The binder covers a largely helical surface of the flagellar protein FliT from Ramlibacter, where hydrophobic patches lie among charged side chains, and reaches toward the target's C-terminal tail. It is a nanobody of 123 residues, with three binding loops (CDR1, CDR2 and CDR3) on a supporting framework.

Target sequence: MASGDKESPLRYYLALEGASREMLEAARSGDWDTVCRLEGACAVVIARLRRLNESQPLSDGEQPERLRILRAILVNDAEIRRIAGPGAESMERERGWPGPNITLH

Starting nanobody: QVQLVETGGGLVQPGGSLRLSCTASGFTFSNSNMNWVRQAPGKGLEWLSGISGGSGSTYYVDSVKGRFTISRDNAKNTLYLQMNSLQPDDTAVYFCAPGFAILPNLFGFWRYWGQGTQVTVSS

The two are predicted to dock like this:
Amino acid sequence: MASGDKESPLRYYLALEGASREMLEAARSGDWDTVCRLEGACAVVIARLRRLNESQPLSDGEQPERLRILRAILVNDAEIRRIAGPGAESMERERGWPGPNITLH
Amino acid sequence: QVQLVETGGGLVQPGGSLRLSCTASGFTFSNSNMNWVRQAPGKGLEWLSGISGGSGSTYYVDSVKGRFTISRDNAKNTLYLQMNSLQPDDTAVYFCAPGFAILPNLFGFWRYWGQGTQVTVSS
């Protein structure tokens, strides 16, 4: 009965939000090794989330929380990129980096 | 302008090896975390490996640990992926990408950075 609830896509979004906050803290401390490690961990979580969304899509009532989480991650990603310095500055100038215009769903 | 060019793909038999290269320009490569990702036919992007711009620490998804080795040469602005013991399931287009973002992985817009290099593992 409860095992499906333990596998909710929302829990994976919450894990990504937590990792996003940790990545920002690491970036502010100049700890790019931790940023790299957490980016890889997030990639694994994202792969699992995609599979779970196929079998247990979020309800309409859960979509506002999903969107809140995605917006929080967007803010953190932008700040991490700003802190990264020369690489991020070059990408912003060239407009090749995914920018704030991305539509979140 | 930022450019990432992936090379070294090709057709290889199961059990074979390939070495991929990614040449970067238009940003400070040595300061950037770098990643390899792939996209198999009809599937989404799969992150494979990352290497930090700091100490050069490396990270791998479990399915490629022991078979793939990521490395970089900052003097040449080049990222490498040595792939050994290749299997048909490794067939994909392989891309390199700078790090620092969850959303590009989540929404699949890695293609803004390069065309990728095709790896085909077949008898």

Numbering runs sequentially along each chain and follows no antibody scheme. Every structure and every effect on binding described here comes from computation, not from laboratory measurement. Each design is compared with the baseline, the best design so far, and its mutations are carried forward only if it becomes the new baseline.

## Design 1: Leu106Asp

Leu106 in CDR3 rests against target Ile46, and its backbone hydrogen-bonds to target Arg50. What does Leu106Asp do?

Prediction: The design ranks worse. No reliable pose emerges, so its contacts are unknown. Aspartate might seem a good partner for arginine, but it probably gives up useful hydrophobic contact with Ile46.

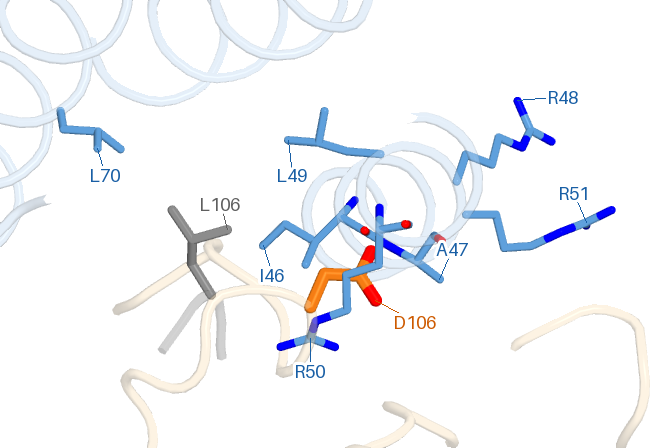
Leu106Asp overlaid on the baseline pose, with the old side chain in gray, the new one in orange and target residues, including Ile46, Arg50 and Leu70, in blue. Dashes in these pictures mark polar contacts in a single prediction; the description keeps to bonds found in a majority of the models.

## Design 2: Phe100Leu

Phe100 in CDR3 lies against target Trp32, Val35, Ile80 and Ala84, with a backbone hydrogen bond to Glu39. How does Phe100Leu compare?

Prediction: It ranks far better and becomes the baseline. The nanobody shifts, and Leu100 only grazes target Glu39 and Ala43. Binder Ser57 now meets target Asp33, while binder Leu45 loses its bond to target Arg50. Leucine's own contacts do not explain the gain; perhaps a smaller side chain lets the whole binder settle more favorably.

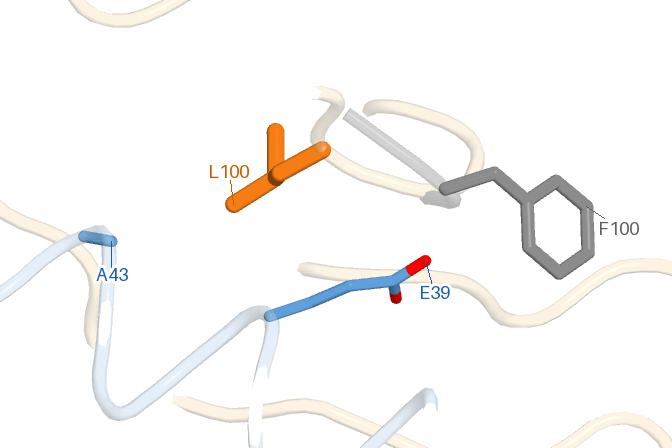
Phe100Leu beside target Glu39 and Ala43, with the old binder overlaid on the new pose.

## Design 3: Gly56Ser

Gly56 in CDR2 makes only glancing contact with target Asp33. What follows from Gly56Ser?

Prediction: The result ranks far worse, and the binder cannot be placed with confidence. Glycine may permit a backbone turn or a close approach that serine hinders.

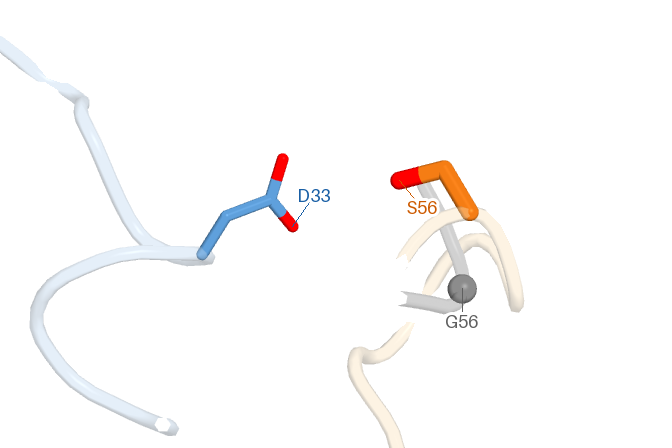
Gly56Ser near target Asp33, overlaid on the baseline pose.

## Design 4: Asn33Gln

Asn33 in CDR1 hydrogen-bonds to the backbone of target Trp32 and touches Cys36. Asn33Gln keeps the amide and adds one methylene group. How does it fare?

Prediction: Far worse than the baseline. The pose is uncertain, but a plausible inference is that this site has room only for a short side chain.

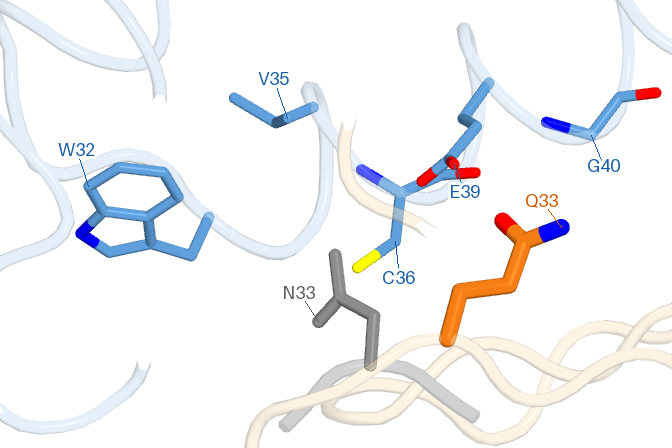
Asn33Gln with target Trp32, Val35, Cys36 and Glu39.

## Design 5: Gly108Ser

Gly108 in CDR3 brushes target Arg50. What is the effect of introducing a hydroxyl through Gly108Ser?

Prediction: This design ranks far worse. Ser108 hydrogen-bonds to Arg50, and binder Ala101 and Asn105 gain contacts with target Asp77 and Ala43, respectively. These additions leave the drop unexplained, though the loop may need glycine's backbone freedom.

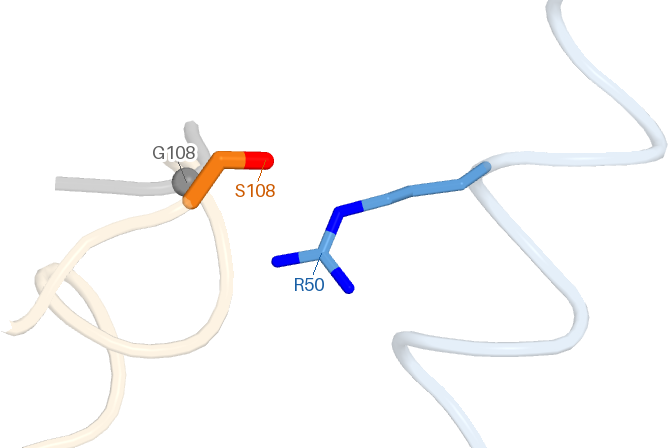
Gly108Ser next to target Arg50.

## Design 6: Tyr59Phe, Pro98Gly and Pro104Ala

Tyr59 in CDR2 lies on target Cys36 and Arg37 and hydrogen-bonds to the backbone of Asp33. In CDR3, Pro98 has no lasting target contact and Pro104 just reaches target Asp77. What do Tyr59Phe, Pro98Gly and Pro104Ala do together?

Prediction: The combination ranks better, and all three mutations enter the baseline. Phe59 keeps the ring contacts without the hydrogen bond, and Gly98 still has no stable partner. Ala104 touches target Leu74 and bonds to Asp77 through its backbone.

In the shifted pose, binder Leu100 gains target Ile80 and Arg81, while binder Ile102 leaves target Ser20 and Cys42. Replacing Pro104 frees a backbone NH, which may suit Asp77, but no single mutation can be credited.

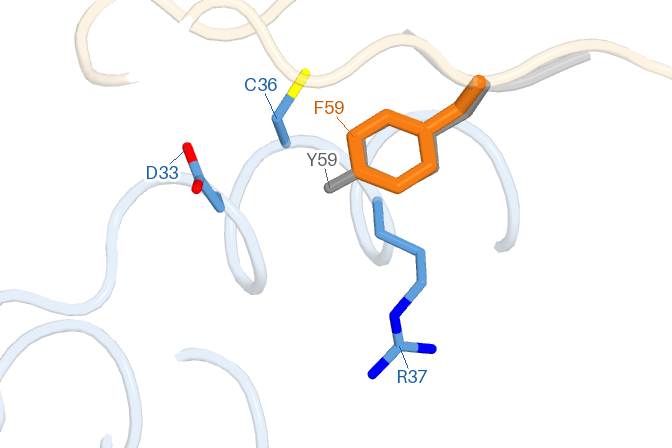
Tyr59Phe with target Asp33, Cys36 and Arg37.

## Design 7: Phe109Arg

Phe109 in CDR3 now covers target Glu39, Cys42, Ala43 and Ile46. Where does Phe109Arg, with its positive charge, rank?

Prediction: It comes out far worse. Arg109 lies against target Trp97 instead of pairing with Glu39, and the binder moves, separating its Ser52 from target Asp33. The mostly nonpolar patch probably accommodates a charged group poorly.

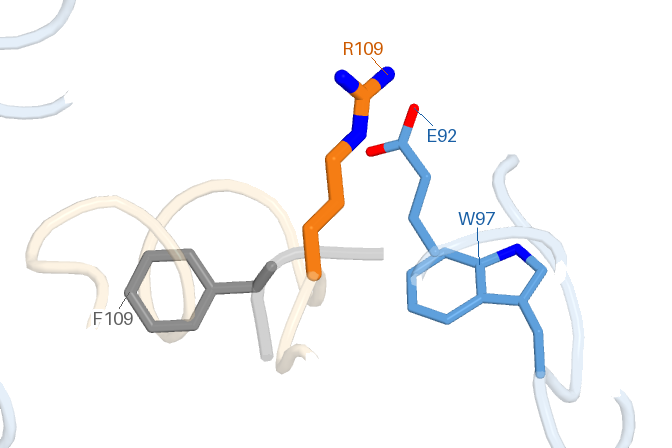
Phe109Arg in the variant's pose, with target Glu92 and Trp97.

## Design 8: Gly99Arg

Gly99 in CDR3 lightly touches target Glu39. Does Gly99Arg change the ranking?

Prediction: The design ranks about the same, so the baseline keeps glycine. Arg99 merely skims target Glu39, Ala84 and Ala88. As the pose adjusts, binder Leu100 trades target Ile80 and Arg81 for Glu39, one of several exchanges that may roughly cancel.

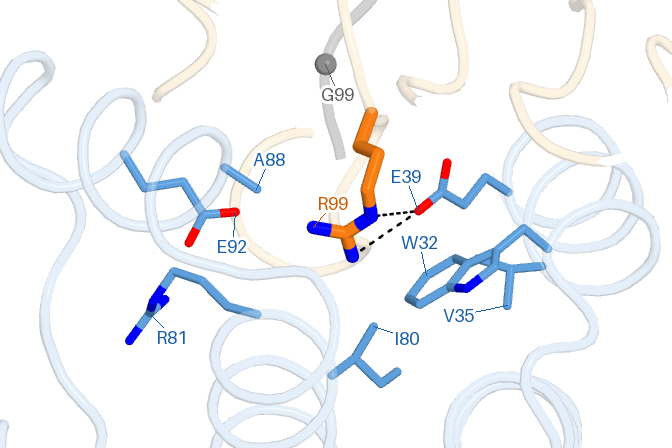
Gly99Arg among target residues including Glu39, Arg81, Ala88 and Glu92.

## Design 9: Phe109Ile

The baseline still has Phe109 against target Glu39, Cys42, Ala43 and Ile46. What happens with Phe109Ile?

Prediction: Isoleucine ranks better and is carried forward. Ile109 contacts only target Ala43, while binder Leu106 gains target Leu70. Taken with the arginine result, this suggests that the position suits a compact hydrophobic residue that leaves its neighbors room to pack.

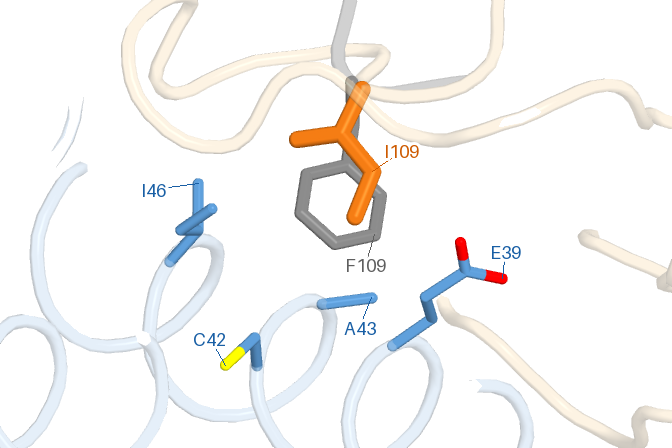
Phe109Ile with target Glu39, Cys42, Ala43 and Ile46.

## Design 10: Tyr112Asn

Tyr112, at the end of CDR3, has only faint contact with target Glu89 and Met91. How does Tyr112Asn rank?

Prediction: Far worse, and without a dependable pose. Such light contacts do not account for the loss. The aromatic ring may instead support the base of CDR3 within the nanobody.

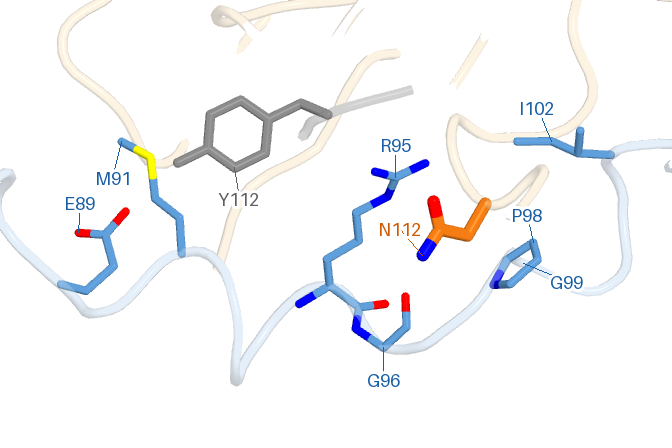
Tyr112Asn overlaid on the baseline pose, near target Glu89, Met91 and Arg95.

## Design 11: Ala104Arg

Ala104 in CDR3 sits against target Leu74, its backbone bonded to Asp77. What comes of Ala104Arg?

Prediction: The mutant ranks worse. Arg104 hydrogen-bonds to the backbone of target Pro98 in an altered pose, and binder Ala101 and Leu103 lose target Glu39 and Ser20, respectively. The long, charged side chain probably does not fit where alanine does.

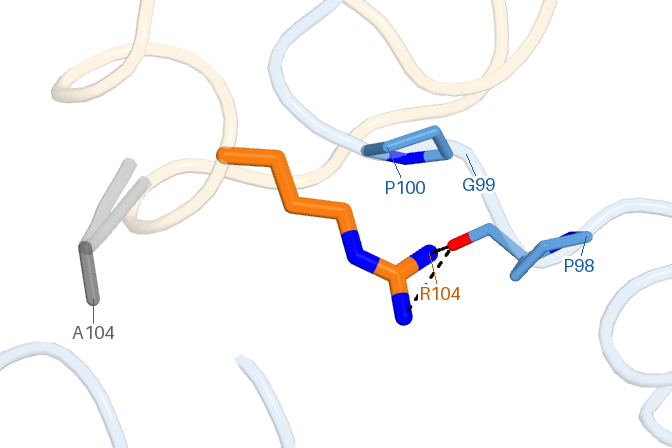
Ala104Arg in the variant's pose, with target Pro98, Gly99 and Pro100.

## Design 12: Gly50Phe

Gly50 in CDR2 is just within reach of target Cys36. What does an aromatic ring do here, in Gly50Phe?

Prediction: It makes the design rank far worse. Phe50 meets target Glu39 and Gly40, but the binder is displaced: its Trp47 leaves Gly40 and its Ser52 leaves target Asp33. The ring seems to act as a wedge between closely fitted surfaces.

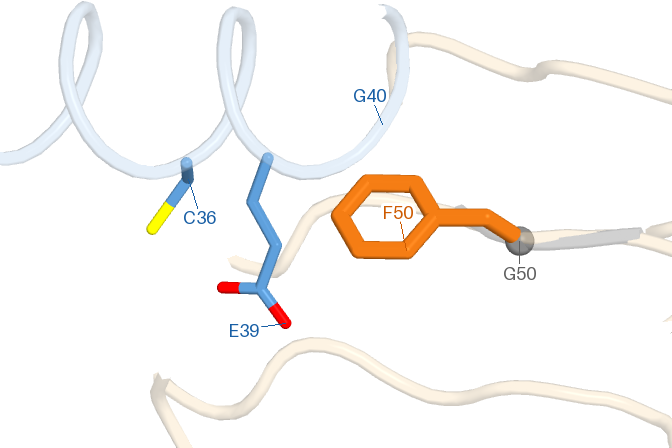
Gly50Phe in the variant's pose, with target Cys36, Glu39 and Gly40.

## Design 13: Asn33Phe, Ser57Gln and Leu103Gln

Asn33 in CDR1 touches target Cys36, and Ser57 in CDR2 hydrogen-bonds to target Asp33. Leu103 in CDR3 nestles among target Ser20, Met23 and Cys42, with a backbone bond to Asp77. How do Asn33Phe, Ser57Gln and Leu103Gln fare as a set?

Prediction: Together they rank far worse, and no trustworthy pose is found. Extra bulk at position 33 would be a cause consistent with Asn33Gln, but lengthening residue 57 or making residue 103 polar could matter as much.

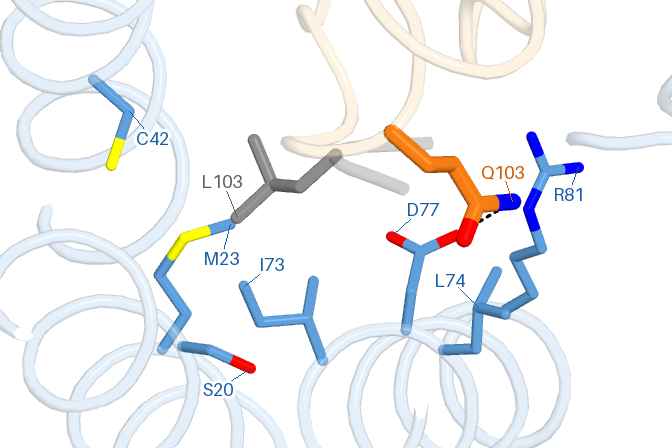
Leu103Gln with target residues including Ser20, Met23, Cys42 and Asp77.

## Design 14: Phe59Tyr, Phe107Glu and Trp110Ala

Phe59 in CDR2 rests on target Cys36 and Arg37. In CDR3, Phe107 contacts the target's Arg50, Ile102, Leu104 and His105, while Trp110 hydrogen-bonds to target Glu39 and covers Ala43. What is the joint effect of Phe59Tyr, Phe107Glu and Trp110Ala?

Prediction: The trio ranks far worse, with the binder's placement unresolved. Since tyrosine occupies position 59 in earlier baselines, removing the two CDR3 aromatics is the likelier cause, although their effects cannot be separated.

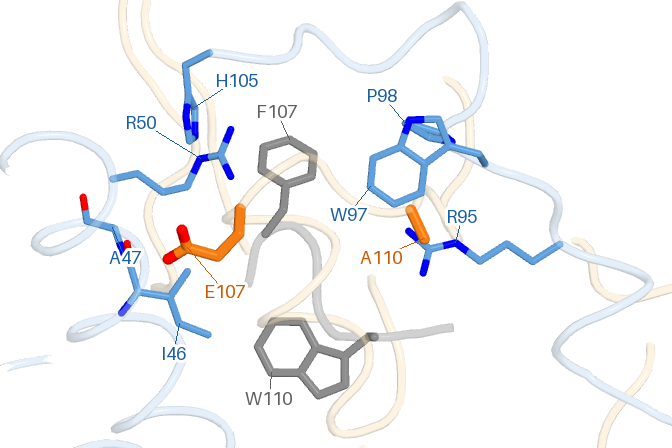
Phe107Glu and Trp110Ala overlaid on the baseline pose, with target Ile46, Arg50, Trp97 and His105.

## Design 15: Ile102Pro

The binder's own Ile102, in CDR3, now only grazes target Asp77. How does Ile102Pro compare with the baseline?

Prediction: Proline ranks worse. It presses against Asp77, but the pose changes, so binder Leu100 loses target Ile80 and binder Ala101 loses its backbone bond to target Glu39. Binder Asn33 and Asn35 bond to Glu39 instead. Proline's constrained backbone may distort this stretch of the loop.

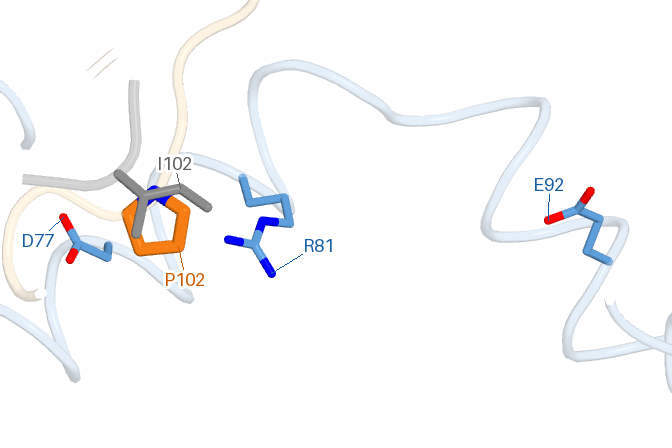
Ile102Pro with target Asp77, Arg81 and Glu92.

## Design 16: Ser55Asn, Asn105Asp and Leu106Asp

Ser55 in CDR2 hydrogen-bonds to target Asp33. In CDR3, Asn105 has no persistent target contact, while Leu106 touches target Tyr13, Ile46 and Leu70 and bonds to Arg50 through its backbone. What results from Ser55Asn, Asn105Asp and Leu106Asp?

Prediction: The design ranks worse. In a shifted pose, Asn55 engages Asp33 more fully, Asp105 remains unpartnered, and Asp106 keeps only the backbone bond. Lost hydrophobic packing at position 106 is a likely contributor, since Leu106Asp alone also ranks worse.

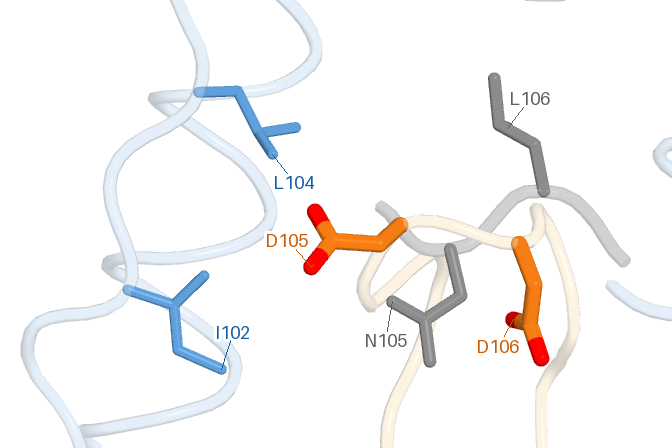
Leu106Asp and Asn105Asp in the variant's pose, with target Ile102 and Leu104.

## What this target wants

Design 9 is the best overall. It carries Tyr59Phe, Pro98Gly, Phe100Leu, Pro104Ala and Phe109Ile, ranks far better than the start and has a confidently predicted interface.

Final nanobody: QVQLVETGGGLVQPGGSLRLSCTASGFTFSNSNMNWVRQAPGKGLEWLSGISGGSGSTFYVDSVKGRFTISRDNAKNTLYLQMNSLQPDDTAVYFCAGGLAILANLFGIWRYWGQGTQVTVSS

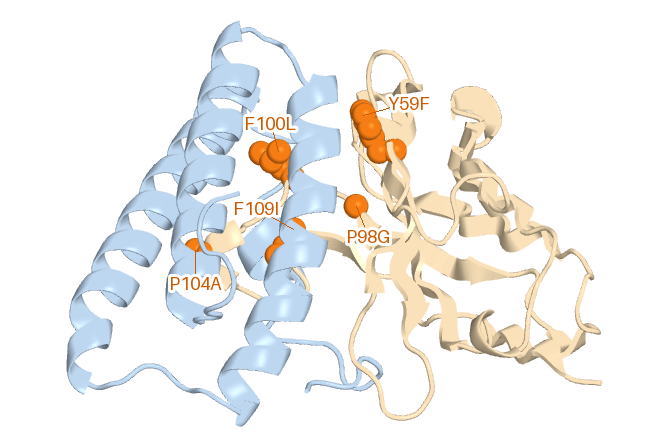
The whole final complex, with the target in pale blue, the binder in pale orange and the side chains that differ from the start as orange spheres.

The predictions favor a hydrophobic CDR3 with carefully sized side chains. Leucine at 100 and isoleucine at 109 each outrank phenylalanine, and alanine at 104 outranks arginine. Leu106 covers target Tyr13, Ile46 and Leu70. Binder Leu103, Phe107 and Trp110 also carry the modelled interface, though they are tested only in combinations. The loop's backbone supplies hydrogen bonds to target Glu39, Arg50 and Asp77.

Around target Asp33 and Cys36, the favored binder has short polar side chains at 33, 52, 55 and 57, with the rings of Trp47 and Phe59 lying along the same helix. The predictions also favor keeping glycine at 50, 56 and 108 and tyrosine at 112, despite their scant contacts. They disfavor the charged replacements tried at 104, 106 and 109, proline at 102 and a longer side chain at 33. On this surface, an added hydrogen bond appears to count for less than the fit of the loops as a whole.